# Reading a nanobody interface on an Hpt domain, replacement by replacement

The target is an Hpt domain-containing protein from an uncultured Desulfovibrio species: MGEHFLDVKEALPRVGGNETLYRKLLGTFMEDERETAVQVEGALRNDDRDTAWKLVHNLKGAAANLGAKPLASAAFELEMAIRAGADTAALLGRFSRTLTDTLVAMATYRSA

The starting binder is a 112-residue nanobody: EVQLVESGGGLVQAGGSLRLSCVASGITLSSYGMAWYRQPPGNERDWVATIGIEITLYADSVKGRFTVSRDNAKNTLYLQMNSLEPEDTATYYCWDVIGNIWGQGTLVTVSS

Co-folded model of the target and the binder:
Amino acid sequence: MGEHFLDVKEALPRVGGNETLYRKLLGTFMEDERETAVQVEGALRNDDRDTAWKLVHNLKGAAANLGAKPLASAAFELEMAIRAGADTAALLGRFSRTLTDTLVAMATYRSA
Amino acid sequence: EVQLVESGGGLVQAGGSLRLSCVASGITLSSYGMAWYRQPPGNERDWVATIGIEITLYADSVKGRFTVSRDNAKNTLYLQMNSLEPEDTATYYCWDVIGNIWGQGTLVTVSS
């Protein structure tokens, strides 16, 4: 269940199997990104598509590197809609929900 | 002025049950990413349970005995603890994983 949101087996080799470093990187991601969905929503409400895109694009890259595949996919879909000027409401909702469960999975892994 | 306030702790005999509550004030529980932790006397804080939107996880030591849930109408997170053991003695904390806000804790003492 938590493995759906965070593929540790794929990501851990990228840090040489160093689990201590991986846990630190997860903590940094959580600190950096816990407000991101709210910030993206605010930027879109203000018609600041450039800020919204940058926030989602940066999160996508970090999520992919850490093995957070569903989040990276939701971020990719959202960033493409932002760039195209398409409707973002449903994609933002899915992005926000996926971010929540991804952060929860990361917190759990760091504690286990 | 965001606060999480745990309650429901106390003295209970082994085999008993207790329900802890965590009430959020000054903020709606954001995005449903919450956790319970506990700190046994003289020990480090240990993860107990985590609840997200689609994810619910438990530490192996509490599986089958503890249940985390939430009541959004009351802005409250619960931890139902059954079949309590002396090893469950700890100060229990709730944590808003997304907002990074900790409660002040509620003490549970399980006597043999």
């Amino acid at each position: 269940m938590g493995e759906h949101f965070l593929d540790v087996k794929e990501a851990l080799p990228r840090v040489g199997g160093n689990e201590t470093l991986y846990r630190k990187l997860l903590g940094t991601f959580m600190e950096d990104e816990r407000e991101t969905a709210v910030q993206v929503e605010g930027a879109l409400r203000n018609d600041d598509r450039d800020t919204a895109w940058k926030l989602v694009h940066n999160l996508k890259g970090a999520a992919a590197n850490l093995g957070a595949k569903p989040l990276a996919s939701a971020a990719f879909e959202l960033e493409m809609a932002i760039r195209a000027g398409a409707d973002t409401a449903a994609l933002l909702g899915r992005f926000s929900r996926t971010l929540t469960d991804t952060l929860v999975a990361m917190a759990t892994y760091r504690s286990a | 002025e965001v606060q999480l306030v745990e309650s429901g702790g106390g003295l209970v005999q082994a085999g008993g049950s207790l329900r802890l509550s965590c009430v959020a004030s000054g903020i709606t529980l954001s995005s449903y990413g919450m956790a319970w932790y506990r700190q046994p006397p003289g020990n480090e804080r240990d993860w107990v349970a985590t609840i997200g939107i689609e994810i619910t996880l438990y530490a192996d030591s509490v599986k089958g005995r503890f249940t985390v849930s939430r009541d959004n109408a009351k802005n409250t997170l619960y931890l139902q603890m059954n079949s309590l053991e002396p090893e469950d003695t700890a100060t229990y904390y709730c944590w808003d994983v997304i907002g990074n806000i900790w409660g002040q804790g509620t003490l549970v003492t399980v006597s043999s």

The site is mostly helical, centred on target R97 to S111, with M30, R34 and the N-terminal loop alongside. The binder meets it through CDR2, CDR3 and framework residues Y37 and W47. Numbering runs sequentially along each chain, not by an antibody scheme.

Every structure and binding effect here is a computed prediction, and none is measured. Each round modifies the incumbent, the best design so far.

## I53A + L57K + G99S

Binder I53 rests against target R97 and T100, with a backbone hydrogen bond to D101. Binder L57 lies on target T108, and binder G99 grazes target R34. What comes of replacing all three?

The combination is expected to reduce affinity sharply. No reliable binding geometry emerges, and the replacements cannot be judged separately. The starting design stays.

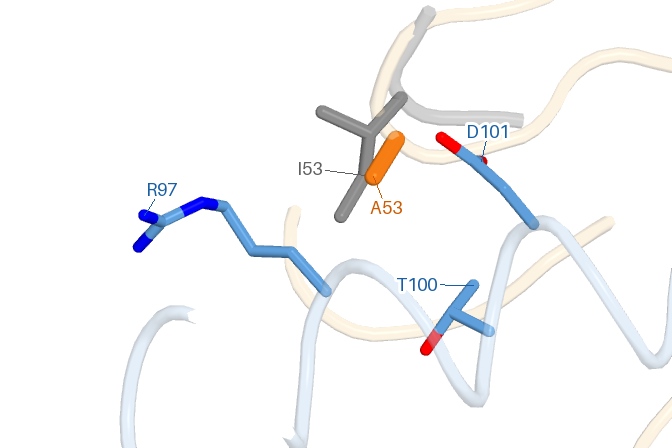
Binder I53A beside target R97, T100 and D101, with the old side chain gray, the new one orange and target residues blue. Each close-up shows one of several predicted models, with close polar atoms joined by dashes; the text counts only contacts that most of the models share.

## T28D + S31T + G99R

In CDR1, binder T28 has no consistent contact and S31 skims target T100. Binder G99 skims target R34. Do such peripheral positions matter?

The trio is expected to enhance affinity and becomes the incumbent. Binder T31 makes a backbone hydrogen bond to target T100, while D28 and R99 add no firm contact. That bond may help, though no single replacement can be credited.

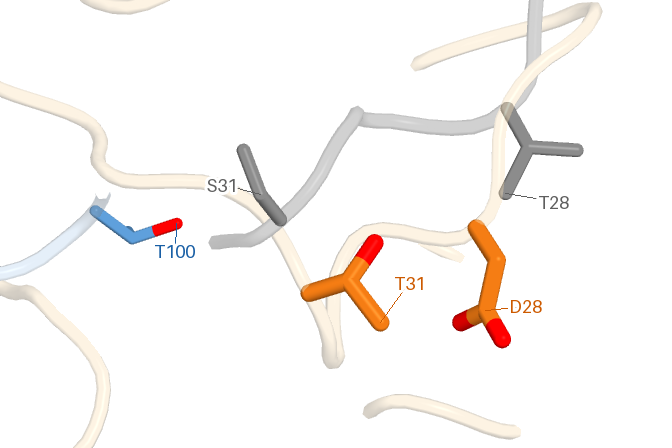
Binder S31T and T28D, shown with target T100.

## Y32L

Binder Y32 only brushes target T100. What happens when leucine replaces its ring?

This is expected to enhance affinity, so L32 is carried forward. It touches the target just as lightly, and the contacts leave the gain unexplained.

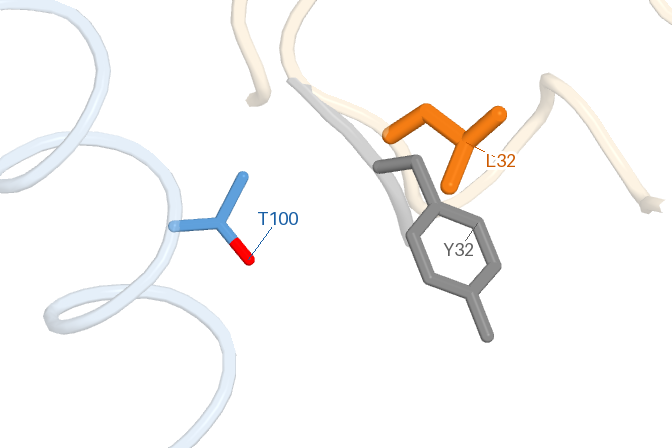
Binder Y32L near target T100.

## E54N + L57K + V97I

Binder E54 forms a backbone hydrogen bond to target D101, bringing two negative charges close. Binder L57 lies against target G2 and T108, and binder V97 against target L103 and V104. How does this set fare?

It is expected to enhance affinity, and all three replacements are kept. Binder N54 preserves the bond without the like charge, and K57 meets target M1 and T108. Binder I97 packs against target V104 and A107 and bonds through the backbone to R34. Several neighbouring contacts shift too. Less repulsion and fuller nonpolar packing are plausible, unseparated causes.

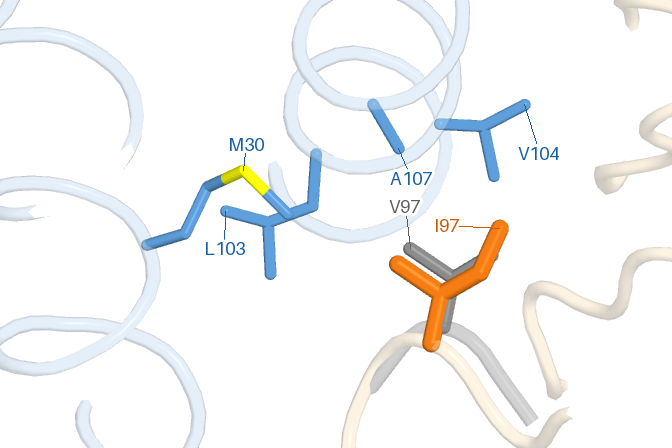
Binder V97I among target M30, L103, V104 and A107.

## T31Q + T50E + K57V

Binder T31 now only skims target T100. Binder T50 hydrogen-bonds to target T108, and binder K57 rests on target M1 and T108. What do glutamine, glutamate and valine bring?

Together they are expected to reduce affinity greatly, with no dependable pose. A long, charged glutamate may fit poorly where threonine meets the helix, but the other replacements could be responsible.

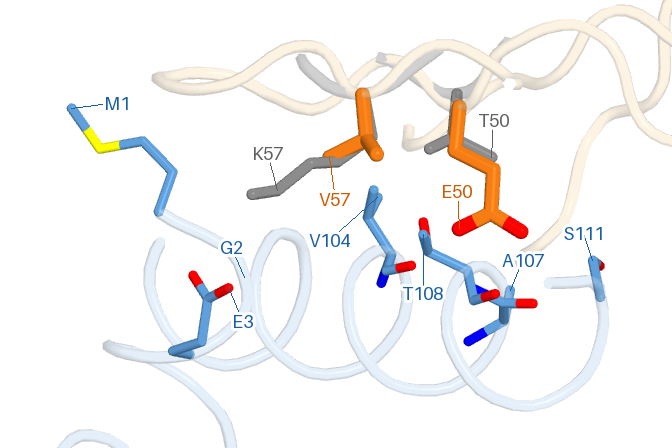
Binder T50E and K57V overlaid on the earlier design's pose, near target M1, V104 and T108.

## I51L + K57V + I98L

Binder I51 grazes target V104, and binder K57 contacts target M1 and T108. Binder I98 packs against target R34, T100 and L103, with a backbone bond to R34. How do two isomer swaps and a valine perform?

The set is expected to reduce affinity steeply. Binder L98 retains only target L103, binder V57 retains only target T108, and binder W95 leaves target A107. Leucine branches farther from the backbone than isoleucine, which may spoil the fit at binder position 98, though that replacement is not isolated.

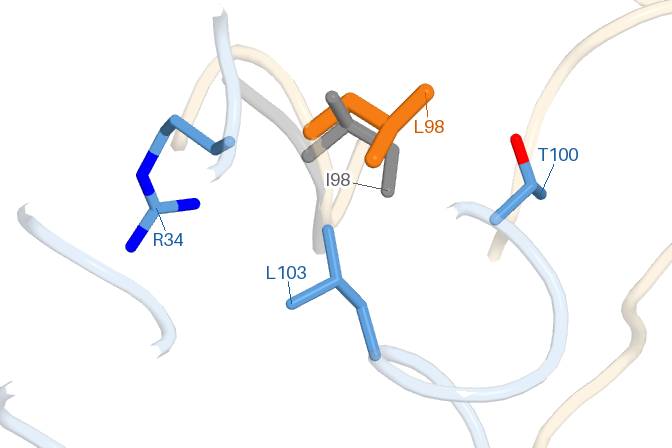
Binder I98L with target R34, T100 and L103.

## W95R + I97G + I98V

In CDR3, binder W95 covers target A107, binder I97 meets target R34, V104 and A107, and binder I98 meets target R34, T100 and L103. What follows from one new charge and two smaller residues?

These are expected to reduce affinity heavily, and the complex cannot be modelled with confidence. Stripping so much nonpolar surface from one loop probably undermines its hold on the helix.

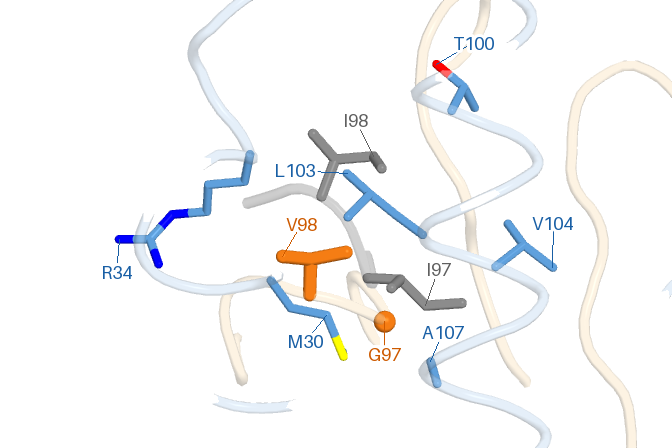
Binder I98V and I97G beside target R34, L103, V104 and A107.

## I55V

Binder I55 nestles among target F5, D101, V104 and A105. Valine is one carbon shorter; how much does that matter?

This replacement alone is expected to reduce affinity by a large margin. Binder V55 still reaches target D101 and V104 but loses F5 and A105. The extra carbon apparently bridges the helix and the N-terminal loop.

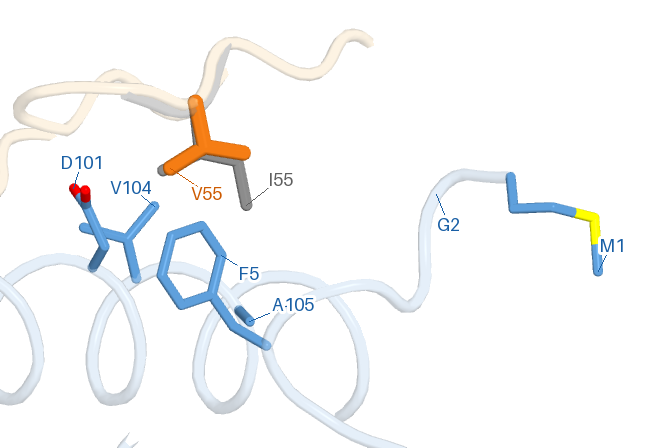
Binder I55V among target F5, D101, V104 and A105.

## I53L

Binder I53 lies across target R97 and T100, its backbone bonded to D101. Is leucine interchangeable with it?

The swap is expected to reduce affinity. Binder L53 keeps those contacts and adds packing on target D101, which also gains a hydrogen bond from binder N54. However, binder W95 loses target A107. Different branching may shift the binder, so local gains need not help the whole interface.

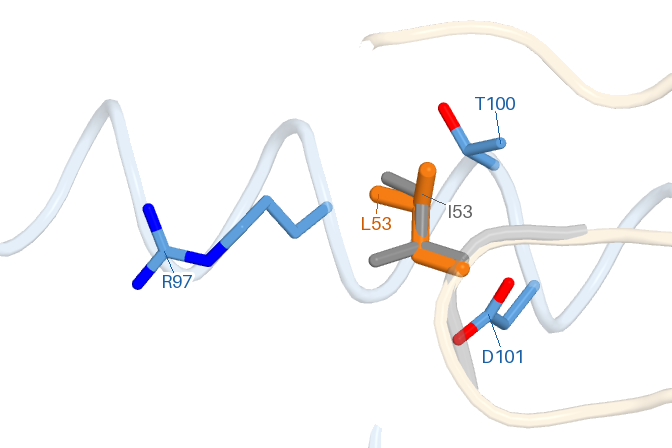
Binder I53L against target R97, T100 and D101.

## T31S + I53L + K57F

Binder T31 brushes target T100, binder I53 contacts target R97, T100 and D101, and binder K57 contacts target M1 and T108. What does leucine do alongside a serine and an aromatic ring?

This combination is expected to reduce affinity severely. Binder S31 makes a backbone bond to target T100, and binder F57 spreads over target G2, V104 and T108, but binder I55 loses target A105. The ring may displace that neighbour, and I53L is already unfavorable alone.

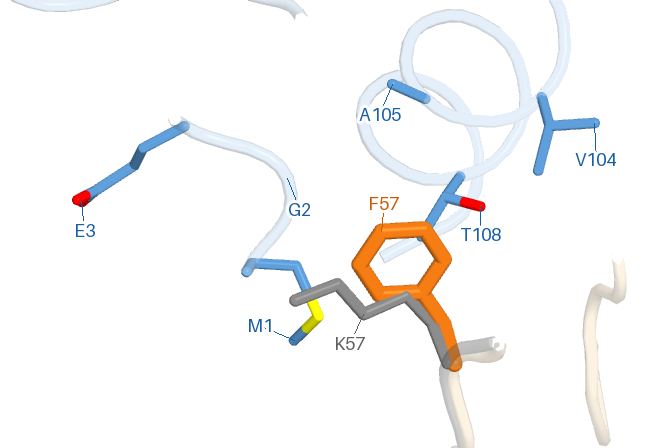
Binder K57F near target G2, V104 and T108.

## G52A

Binder G52 makes only glancing contact with target D101 and V104. What does one methyl group do here?

It is expected to reduce affinity drastically, leaving no trustworthy pose. Glycine probably allows a close approach or a backbone turn that alanine cannot.

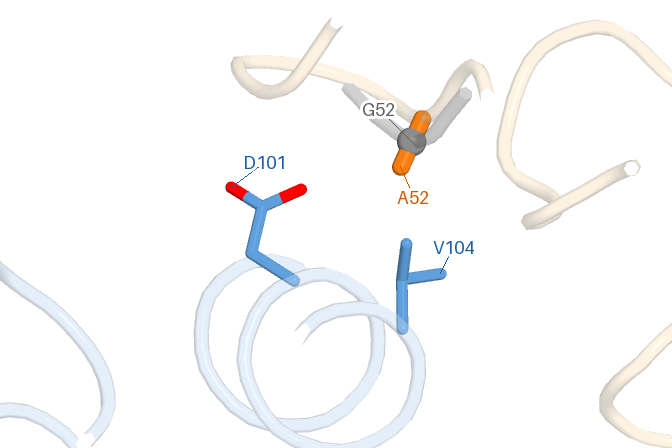
Binder G52A beside target D101 and V104.

## I53A

Binder I53 packs against target R97 and T100 and bonds through its backbone to D101. How does alanine fare unaccompanied?

It is expected to reduce affinity strongly, again without a credible pose. Side-chain packing seems necessary here, and this replacement could by itself account for the first round's result.

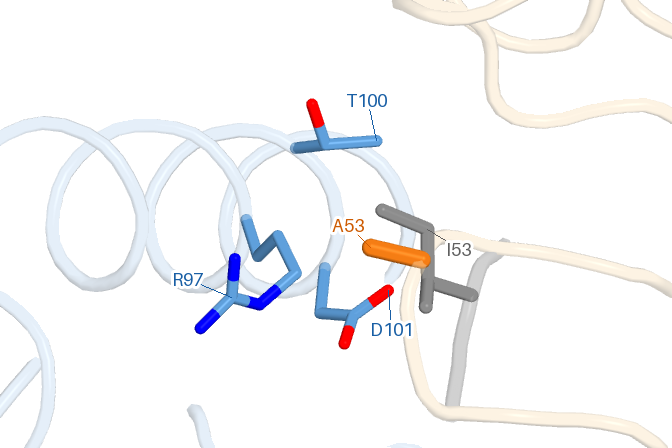
Binder I53A with target R97, T100 and D101.

## T31I

Binder T31 sits at the rim, grazing target T100. What happens when it becomes nonpolar?

Isoleucine is expected to enhance affinity, giving a new incumbent. Binder I31 itself makes no lasting contact. Elsewhere, binder N54 picks up target F5, and binder N100 takes over packing on target R34 from binder I98. The benefit may be indirect, through loop shape or seating.

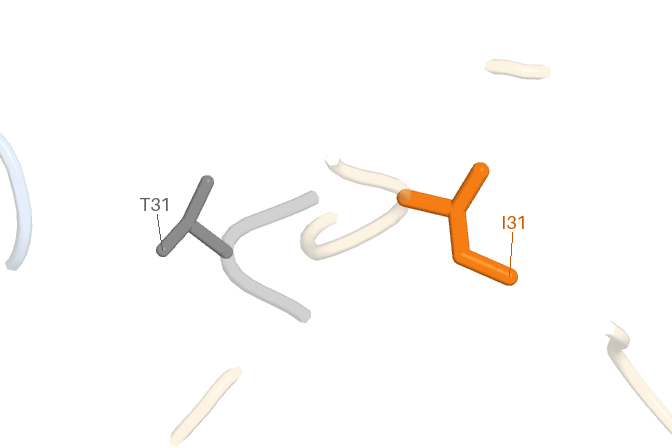
Binder T31I, with the earlier binder overlaid on the new pose and no target residue near enough to draw.

## G33R + K57N + I97V

Binder G33 skims target T100 and V104, binder K57 rests on target T108, and binder I97 meets target R34, V104 and A107. What results from enlarging one and shortening two?

The trio is expected to reduce affinity greatly, and no convincing complex forms in the model. Arginine may lack room where glycine faces the helix, although the other replacements may contribute.

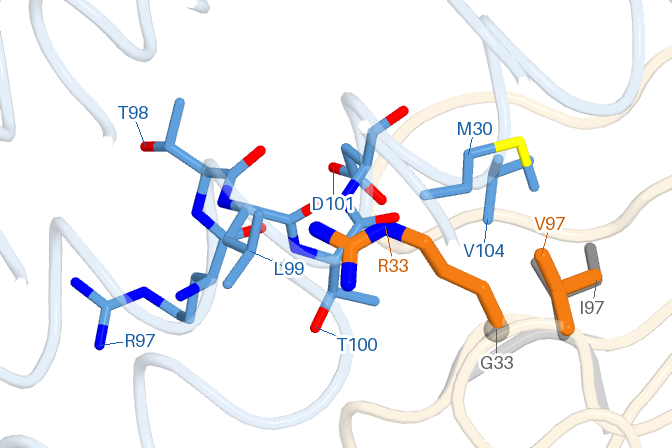
Binder G33R and I97V overlaid on the earlier design's pose, near target M30, T100 and V104.

## G33S + N54Y + N100D

Binder G33 lies near target T100 and V104. Binder N54 touches target F5 and makes a backbone bond to D101, while binder N100 leans on target R34. How do serine, tyrosine and an acid near that arginine work out?

They are expected to reduce affinity sharply, with no reliable pose. Aspartate could in principle pair with arginine, but crowding at binder position 33 or 54 may outweigh any attraction.

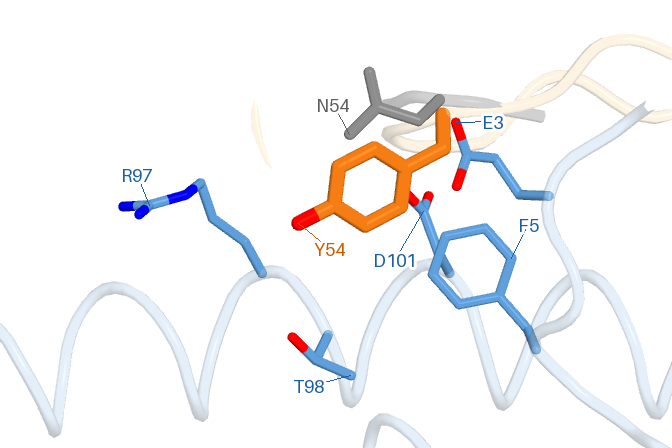
Binder N54Y overlaid on the earlier design's pose, near target E3, F5 and D101.

## I53L + N54E + I98S

Binder I53 contacts target R97, T100 and D101, binder N54 contacts target F5 and D101, and binder I98 packs against target T100 and L103. Where does this mix land?

It is expected to reduce affinity. Binder E54 restores the like charge beside target D101, which binder I55 no longer packs against, and binder S98 merely grazes target R34 and E35. Repulsion and lost packing may both count, but I53L alone also falls short.

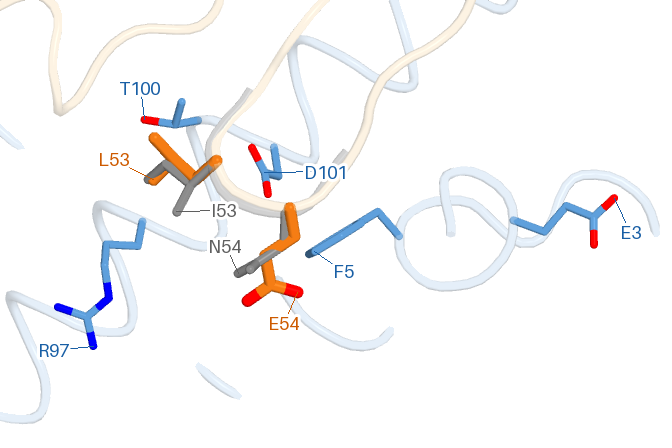
Binder I53L and N54E with target F5, R97, T100 and D101.

## I53E

Binder I53 lies against target R97 and T100, backbone-bonded to D101. How does an acid fare between target arginine and aspartate?

Glutamate is expected to reduce affinity by a wide margin. The backbone bond survives, but packing on target R97 and T100 vanishes and no salt bridge appears. This spot seems to reward nonpolar contact over charge.

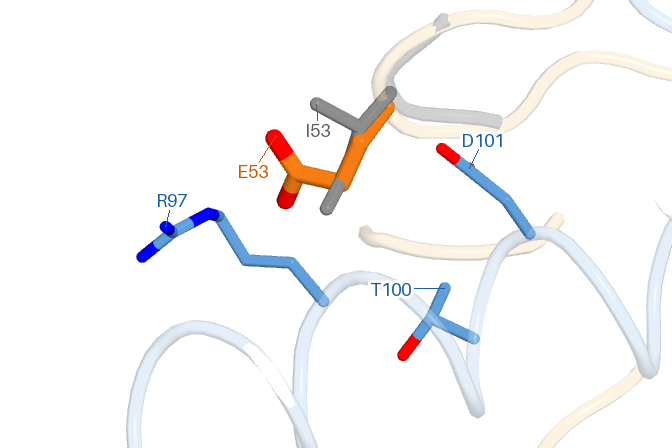
Binder I53E near target R97, T100 and D101.

## L32D + G33P + I53F

Binder L32 brushes target T100, binder G33 brushes target T100 and V104, and binder I53 contacts target R97, T100 and D101. What do an acid and two rings do?

They are expected to reduce affinity heavily, and the pose becomes uncertain. Proline may distort CDR1 or phenylalanine may be too bulky; the causes cannot be separated.

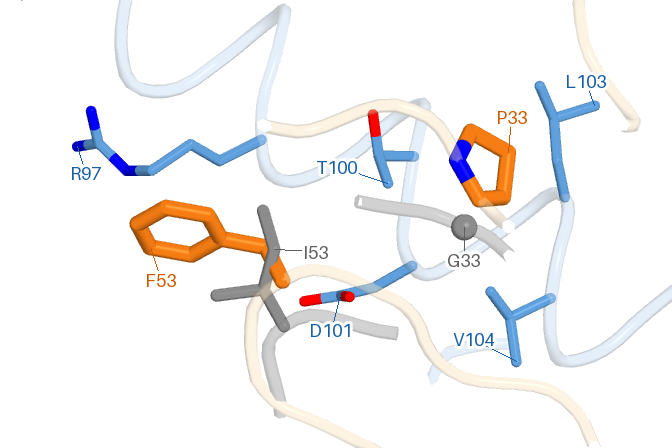
Binder I53F and G33P with target R97, T100, D101 and V104.

## I53P

Binder I53 provides packing on target R97 and T100 and a backbone bond to D101. What does proline make of that role?

It is expected to reduce affinity, though less than alanine or glutamate. Binder P53 packs against target T100 and D101 but loses R97 and the backbone bond, consistent with proline lacking an amide hydrogen. New hydrogen bonds from binder I31 and N54 may partly compensate.

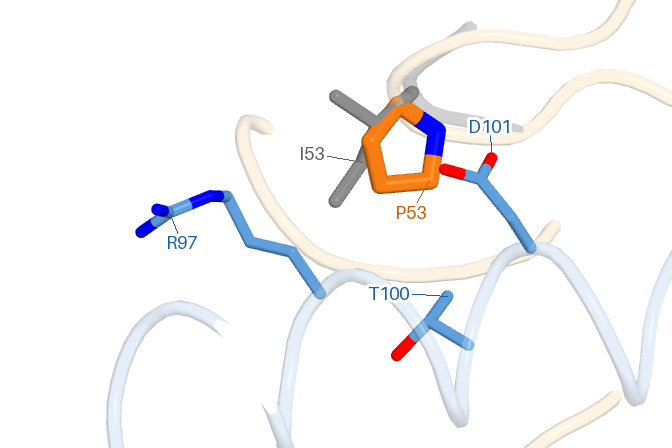
Binder I53P beside target R97, T100 and D101.

## What this target wants from a binder

The overall best design carries T28D + S31I + Y32L + E54N + L57K + V97I + G99R. Its interface is modelled confidently, and it is expected to bind much more strongly than the starting design.

Its sequence is: EVQLVESGGGLVQAGGSLRLSCVASGIDLSILGMAWYRQPPGNERDWVATIGINITKYADSVKGRFTVSRDNAKNTLYLQMNSLEPEDTATYYCWDIIRNIWGQGTLVTVSS

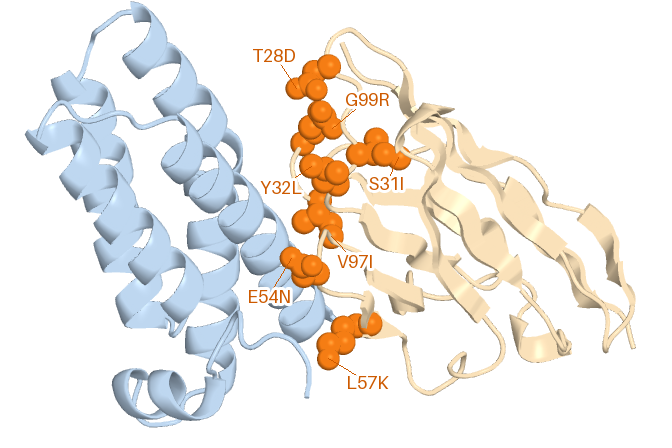
The final complex, with the target pale blue, the binder pale orange and side chains that differ from the start as orange spheres.

The predictions favor closely fitted nonpolar side chains along the target helix. The clearest evidence is in binder CDR2: glycine at 52, isoleucine at 53 against target R97 and T100, and isoleucine at 55 against target V104 and A105. Even conservative replacements there lower predicted affinity.

Less directly, the predictions favor binder W95, I97 and I98 over target T100 to A107, neutral N54 beside target D101, and binder T50 and K57 at target T108. Binder Y37 and W47, never varied, cover target S111. At the rim, binder I31 and L32 are favored despite little direct contact.

The predictions argue against acids near target D101, trimming the nonpolar core, and replacing binder G52 or, less certainly, G33.